Side-chain replacements in a minibinder against a VanZ-like protein

The target, a VanZ-like domain-containing protein from Acaryochloris thomasi: MSTLLKFIFGLLLAVATHQTLTPKAIDAFDSPPDKLVHFLCWAVLSAALYLAFHQAGRYRTLLMALFGYSVILEIGQHWVPGRHFSGEDMIANGIGCLFMYAIVKLIEWRWPAVKAKET

The starting design, a minibinder of 66 residues: SKAFLKGFLPAVQAFEEELRAHLARVEAEDRRGGSKEIKEEIAFTRDHIEDAQFMQAFTRFLIAQA

Folding the sequences together gives this model.
């Protein structure tokens, strides 16, 4: 189970990386849902990170690394045709990560049996 | 959005206050006669206080960027 979950996380991360750095292929959508896509993408990545790599006290570090990676991808868009750095996209990514972190930690606090099962 | 972050911050602060109240109760129990389970509960509660502090710091960072 853990190996499959790690593979799924890696696949999702690769898809997110490709989508972020592909010239305009994903930005074919020309409407406000752009921020929702960033939020959902990074919330899902944060959940997959938890499921794949759950360790007491380690999720915080890995989530910081994941968000840092999202910032690096946003900066990298500067060099991608049709893409540019967007502070609003970075914030949407961060909100996604933050939201999922809160959900995960609330679940751990309210249902300690879930934490024990996964550690 | 900035509005979401500003609403989120007090919610996490309320959660931290609950965690600190719980920690105080468990620490008082530990002083009356500690056990391995009580000490594990203290560590678990302290870790979640750190999680609450992390969420607040992260929220404040995002607000500053917005």
């Amino acid at each position: 189970m853990s190996t499959l979950l790690k593979f799924i996380f890696g696949l999702l991360l690769a898809v997110a990386t490709h989508q972020t750095l592909t010239p305009k292929a994903i930005d074919a959508f020309d409407s406000p849902p752009d921020k929702l896509v960033h939020f959902l993408c990074w919330a899902v990545l944060s959940a997959a990170l938890y499921l794949a790599f759950h360790q007491a006290g380690r999720y915080r570090t890995l989530l910081m690394a994941l968000f840092g990676y999202s910032v690096i991808l946003e900066i990298g868009q500067h060099w991608v045709p049709g893409r540019h750095f967007s502070g609003e996209d970075m914030i949407a990514n961060g909100i996604g990560c933050l939201f999922m972190y809160a959900i995960v930690k609330l679940i751990e606090w309210r249902w300690p049996a879930v934490k024990a099962k996964e550690t | 959005s900035k509005a979401f972050l500003k609403g989120f911050l007090p919610a996490v602060q309320a959660f931290e206050e609950e965690l600190r109240a719980h920690l105080a109760r468990v620490e008082a129990e530990d002083r009356r006669g500690g056990s391995k389970e009580i000490k594990e509960e203290i560590a678990f509660t302290r870790d979640h206080i750190e999680d609450a502090q992390f969420m607040q710091a992260f929220t404040r960072f995002l607000i500053a960027q917005a």

The site lay mainly along target helices. Met64, Phe67, Ile91, Gly94, Ile95, Leu98, Phe99 and Ala102 formed a hydrophobic stretch. Next to it came a more polar group, Arg60, Tyr101, Lys105 and Glu108, followed by Leu106, Trp109 and the loop residues Lys115 and Thr119. The binder laid two helices against this surface. All structures and binding outcomes described here were computed, and none was measured.

Trial 1 made the replacement F54L in helix 2 of the starting design, where Phe54 rested against the target's Arg60, Leu63, Met64 and Tyr101. According to the model, F54L likely enhanced binding. Leu54 kept all those partners except Leu63. Elsewhere, binder Asp47 gained a backbone hydrogen bond to target Arg60, and binder His48 gained contact with target Lys105 and a hydrogen bond to Glu108. The smaller side chain may have let the helix settle closer to the polar group. This variant became the baseline.

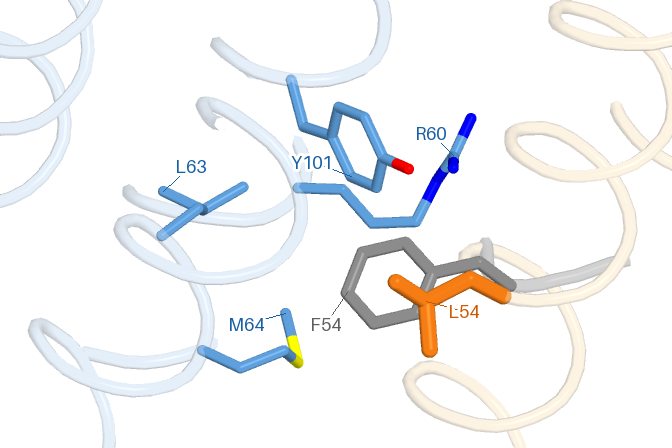
F54L beside target Arg60, Leu63, Met64 and Tyr101, with the old side chain gray, the new one orange and the target's residues blue. Throughout, dashed lines are the polar contacts of just the one model drawn; the discussion ignores those that don't recur across predictions.

Trial 2 combined F4L and A66E. In helix 1, Phe4 lay against target Ile95, while Ala66, at the binder's C-terminus, only grazed target Ile91. The variant was predicted to bind more avidly than the baseline. Leu4 left Ile95 and just brushed target Phe99, and Glu66 packed against Ile91. Binder Phe8 also picked up Phe99, while binder Phe58 lost a contact with target Met64. The longer terminal side chain or the fuller seating of Phe8 could have helped, but neither replacement was tested alone. Both joined F54L in the baseline.

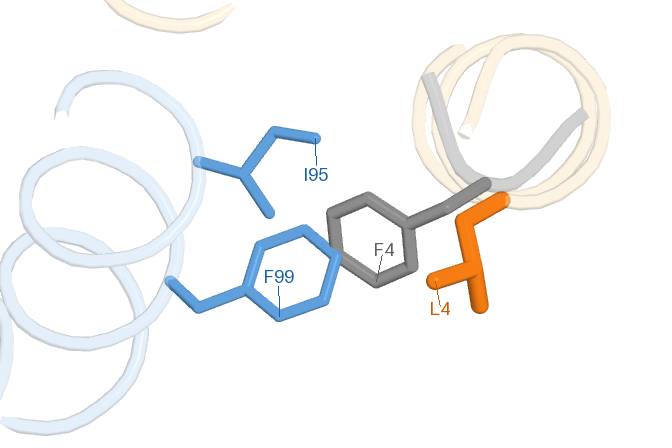
F4L with target Ile95 and Phe99.

Trial 3 paired F8V with E50D. Phe8, in helix 1, covered target Leu98, Phe99 and Ala102, and Glu50, in helix 2, formed a salt bridge with target Arg60. Given these replacements, the model expected greatly diminished binding. Val8 made only glancing contact with Leu98, and Asp50 scarcely reached Arg60. Each kept its broad chemical character but was shorter, so lost reach was the likely cause, at one position or both. The baseline was retained.

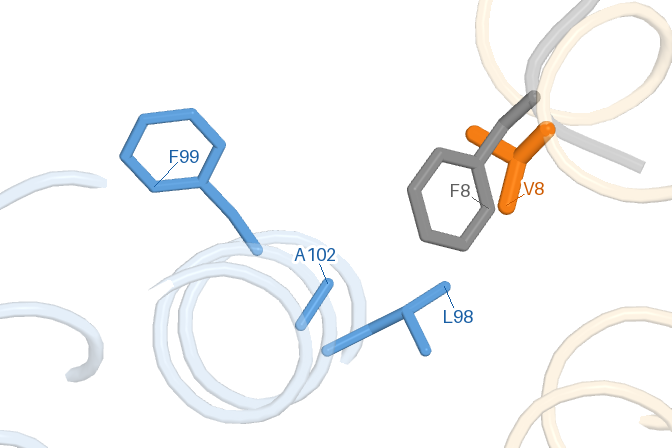
F8V with target Leu98, Phe99 and Ala102.

Trial 4 introduced E18Y and F44Y. Glu18, in helix 1, lightly touched target Trp109, and Phe44, in helix 2, leaned on target Trp109 and Lys115. The predicted outcome for binding was a steep decline. The model could not place the variant with confidence, leaving no contacts to explain the result. An added hydroxyl at position 44 or a bulky ring at position 18 might have crowded the packing around Trp109. Neither replacement was kept.

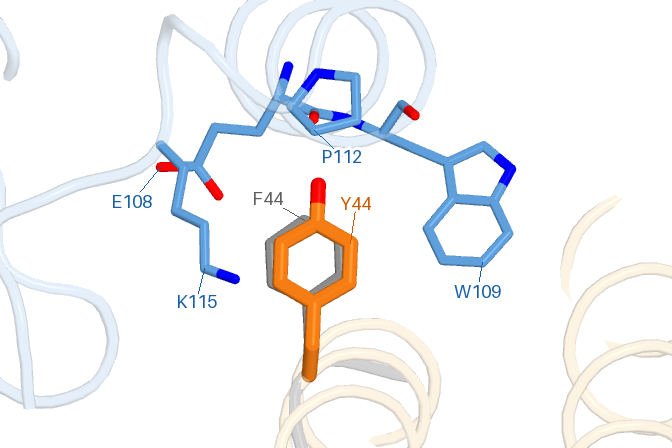
F44Y laid onto the earlier design's pose, near target Glu108, Trp109, Pro112 and Lys115.

Trial 5 tested L62W near the end of helix 2, where Leu62 sat over target Gly94 and Ile95. Computationally, this binder compared unfavorably with the baseline. Trp62 stayed on Gly94 and reached target Phe67 and Leu98, but left Ile95. Binder Phe58, a turn away, lost Phe67, Gly94 and Leu98 and met target Met64 instead, while binder Phe15 gained target Leu106. The indole seemed to have pushed its neighbor off a surface that was already well filled. Leu62 stayed.

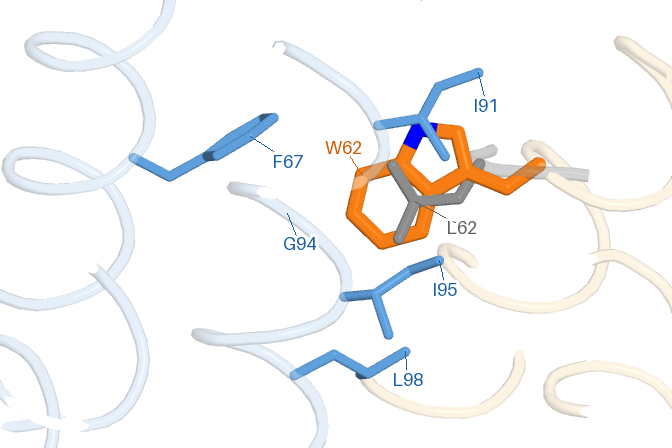
L62W among target Phe67, Ile91, Gly94, Ile95 and Leu98.

Trial 6 made D51R in the middle of helix 2. Asp51 formed salt bridges with target Arg60 and Lys105, accepted a hydrogen bond from target Tyr101, and packed against the latter two. In the model, D51R appeared highly detrimental to binding, and it was discarded. No reliable bound structure emerged. Reversing the charge would have put a long cation between two positive target residues, probably turning attraction into repulsion.

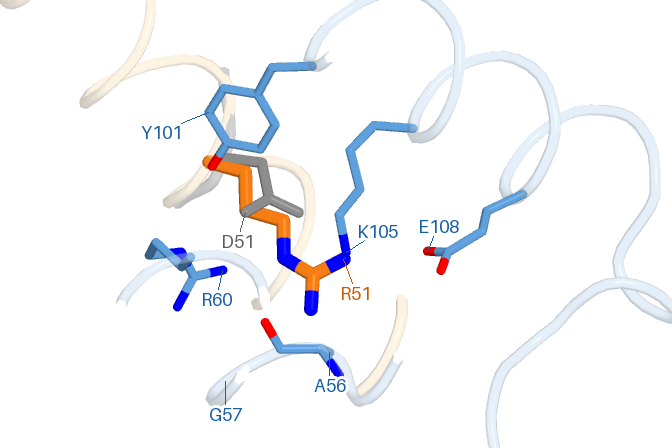
D51R superimposed on the earlier design's pose, with target Arg60, Tyr101, Lys105 and Glu108.

Trial 7 combined F15M and E40H. Phe15, in helix 1, packed against target Trp109, and Glu40, in helix 2, skimmed target Thr119. From what the model said, the pair likely diminished binding. Met15 left Trp109 and only grazed target Leu106, and His40 had no consistent partner. Since Glu40 had made so little contact, losing the aromatic packing on Trp109 seemed the likelier cause, though the two were not separated. The baseline stood.

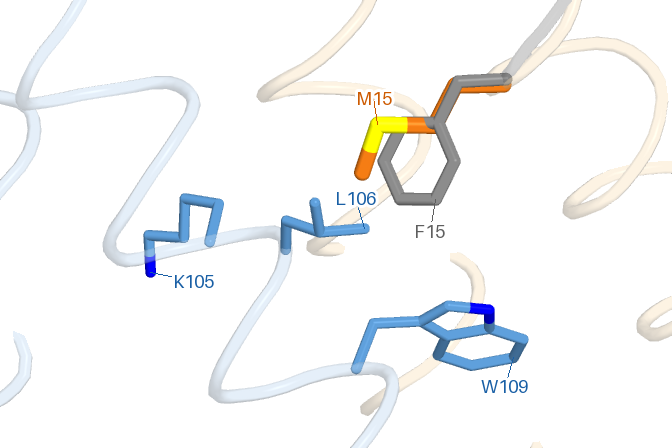
F15M with target Lys105, Leu106 and Trp109.

Trial 8 brought together L19D and L54V. Leu19, in helix 1, lay against target Trp109, and Leu54 by now rested on target Arg60 and Tyr101. The variant was expected to bind far less avidly than the baseline and was set aside. Its position on the target was uncertain. A carboxylate would be costly to bury beside the tryptophan, and valine is shorter than leucine and less suited to a helix, so either could have been responsible.

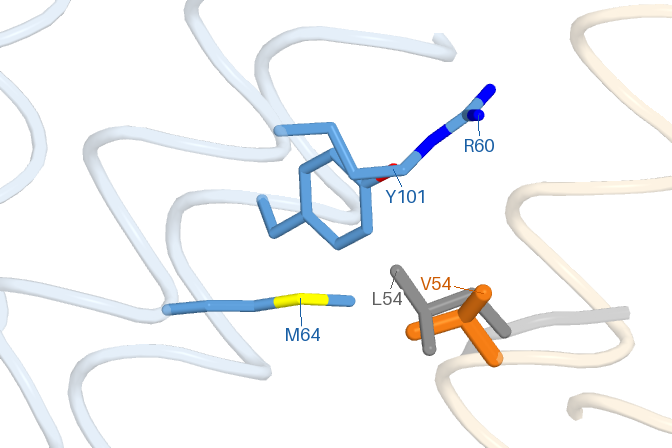
L54V with target Arg60, Met64 and Tyr101.

Trial 9 made E66F at the C-terminus, where Glu66 contacted target Ile91. With this replacement, the model expected weaker binding. Phe66 still lay on Ile91 and found no new partner, so the contacts did not explain the decline. Possibly a ring at this loose end remained largely exposed to solvent, where a charged group would be more comfortable. Glu66 was retained.

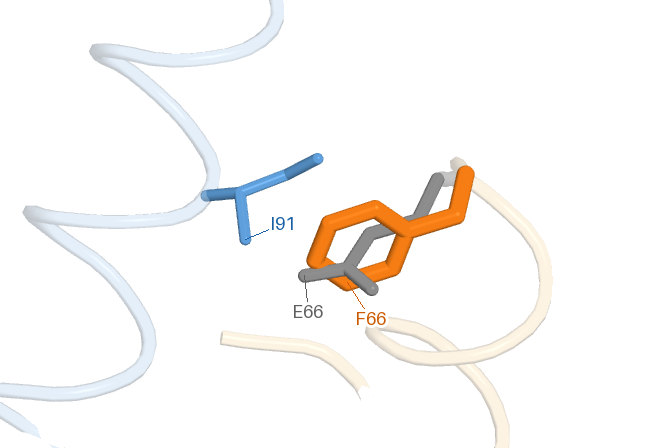
E66F beside target Ile91.

Trial 10 introduced M55V in helix 2, where Met55 spread across target Leu98, Tyr101, Ala102 and Lys105. The computed outcome was a large decline in binding, and Met55 was kept. The model found no dependable arrangement for the complex. Methionine's long, flexible chain had spanned the junction of the hydrophobic and polar regions, and a short, beta-branched valine probably left that space unfilled.

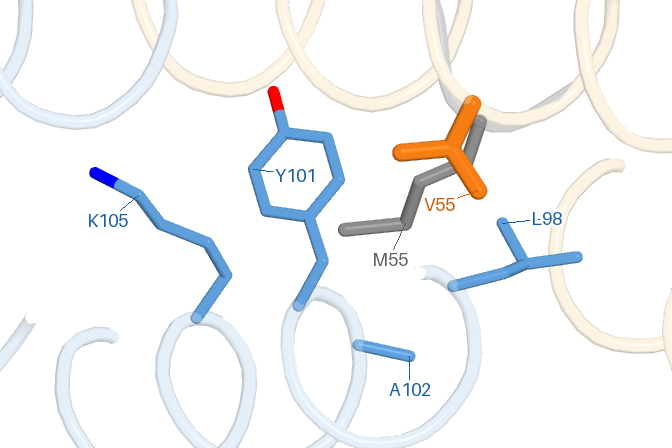
M55V laid onto the earlier design's pose, facing target Leu98, Tyr101, Ala102 and Lys105.

Trial 11 tested D51Q, replacing the aspartate that linked target Arg60, Tyr101 and Lys105. Computationally, the binder carrying D51Q bound much less favorably than the baseline, which remained unchanged. The variant could not be positioned reliably. Glutamine can form hydrogen bonds but is neutral and longer, which suggested that polarity alone could not stand in for a compact negative charge.

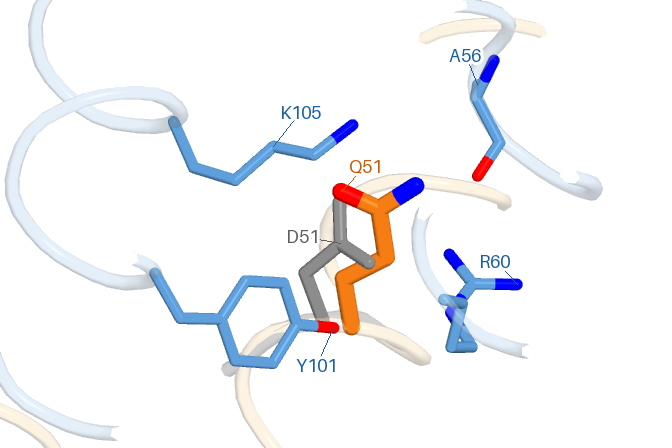
D51Q overlaid on the earlier design's pose, with target Ala56, Arg60, Tyr101 and Lys105.

Trial 12 paired L19V with D51V. Leu19 touched target Trp109, and Asp51 held the polar network with target Arg60, Tyr101 and Lys105. The pair appeared strongly detrimental to predicted binding and was dropped. No trustworthy contacts were available. Valine at position 51 could supply neither salt bridges nor a side-chain hydrogen bond, in line with the other replacements there. Any added cost of shortening Leu19 remained unknown.

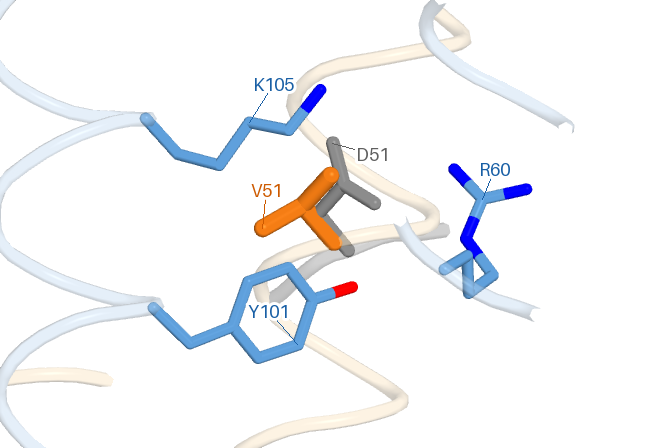
D51V placed on the earlier design's pose, beside target Arg60, Tyr101 and Lys105.

Trial 13 made F58E in helix 2, where Phe58 nestled among target Phe67, Gly94 and Leu98. By the model's account, F58E likely weakened binding severely. The bound geometry was left unresolved. Glycine leaves a hollow on a helix surface that a ring can cover, and glutamate presumably gave up that packing while bringing a charge into nonpolar surroundings. Phe58 remained in the baseline.

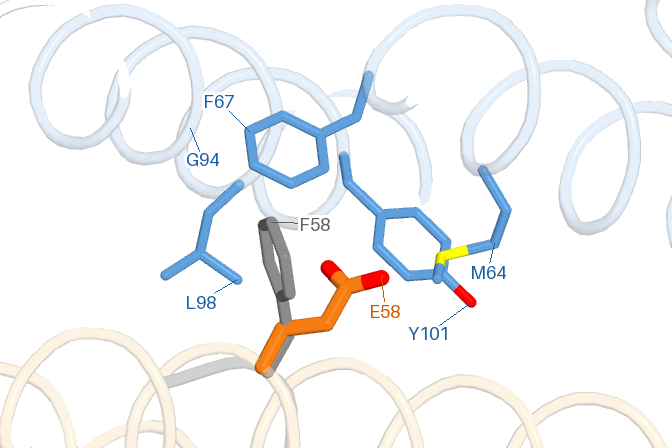
F58E laid onto the earlier design's pose, among target Met64, Phe67, Gly94, Leu98 and Tyr101.

Trial 14 combined F15S and D47G. Phe15 rested on target Trp109, and Asp47, in helix 2, engaged target Arg60 through a salt bridge and a backbone hydrogen bond. The variant was predicted to bind much less avidly than the baseline and was not carried forward. The model settled on no convincing complex. Serine would remove the aromatic surface, and glycine would remove the charge and might loosen the helix, but their shares could not be distinguished.

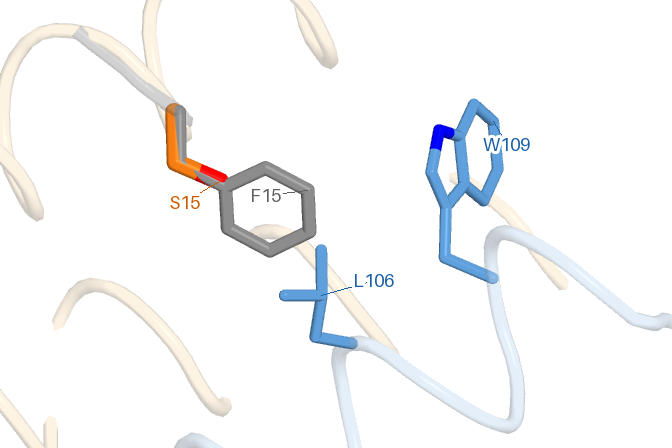
F15S superimposed on the earlier design's pose, near target Leu106 and Trp109.

Trial 15 introduced L19P within helix 1, at the leucine adjoining target Trp109. Given L19P, the model expected sharply reduced binding. Pro19 still touched Trp109, but contacts shifted elsewhere. Binder Phe8 lost target Phe99, and binder His48 lost its hydrogen bond to target Glu108. Binder Phe15 and Phe44 gained target Leu106 and Pro112, respectively, and binder Asp47 formed a salt bridge with target Lys115. Proline lacks the amide hydrogen that a helix needs, so these changes may have reflected a distorted binder. Leu19 was kept.

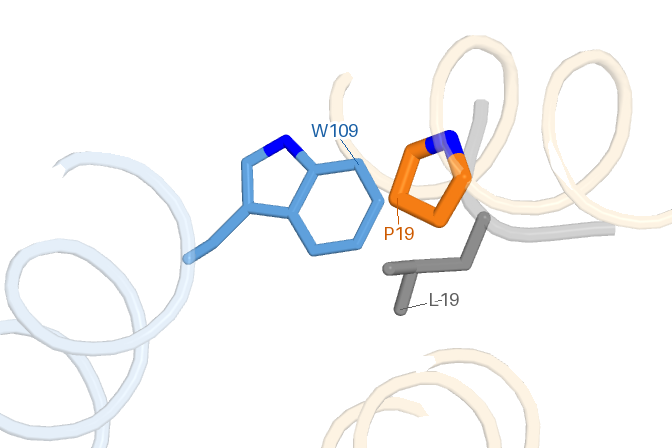
L19P against target Trp109.

Trial 16 paired E50I with E66W. Glu50 made its salt bridge with target Arg60, and Glu66 lay on target Ile91. The modelled outcome was a large drop in binding, and neither replacement was adopted. Ile50 touched Arg60 without pairing with its charge, Trp66 covered Ile91 and target Ile95, and binder Leu54 lost target Tyr101. The extra hydrophobic contact apparently did not compensate for what was lost, although neither replacement was isolated.

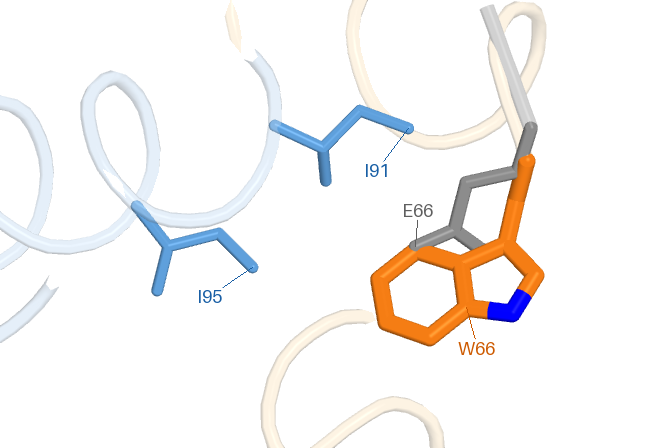
E66W with target Ile91 and Ile95.

The best design overall came from trial 2 and carried F4L, F54L and A66E. It was predicted to bind far better than the starting design, with a confidently modelled interface.

Its sequence: SKALLKGFLPAVQAFEEELRAHLARVEAEDRRGGSKEIKEEIAFTRDHIEDAQLMQAFTRFLIAQE

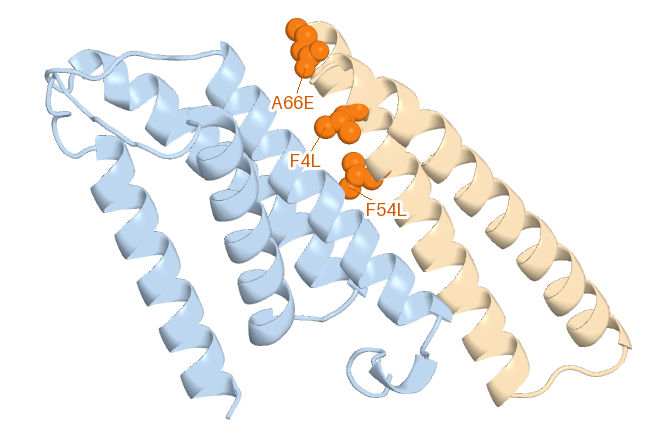
The whole final complex, with the target pale blue, the binder pale orange and the side chains that differ from the start as orange spheres.

The predictions favored a binder with an acidic center flanked by hydrophobic packing. The clearest preference was for aspartate at position 51, between target Arg60, Tyr101 and Lys105, where both a positive and a neutral polar replacement fared far worse. Binder Asp47 and Glu50 added salt bridges to Arg60, and His48 hydrogen-bonded to target Glu108. Beside them, leucine suited position 54 better than phenylalanine.

Along the target's hydrophobic stretch, the predictions favored a long, flexible methionine at binder position 55, a nonpolar ring at 58 and a moderately sized leucine at 62. Binder Phe8 covered the same stretch from helix 1, while Phe15, Leu19 and Phe44 gathered around target Trp109, though the evidence for these three phenylalanines came only from paired replacements. At the ends of the chain, Leu4 and Glu66 were favored together. The predictions argued against removing the central negative charges, shortening or charging the main hydrophobic contacts, placing proline in helix 1, and adding aromatic bulk at positions 62 or 66.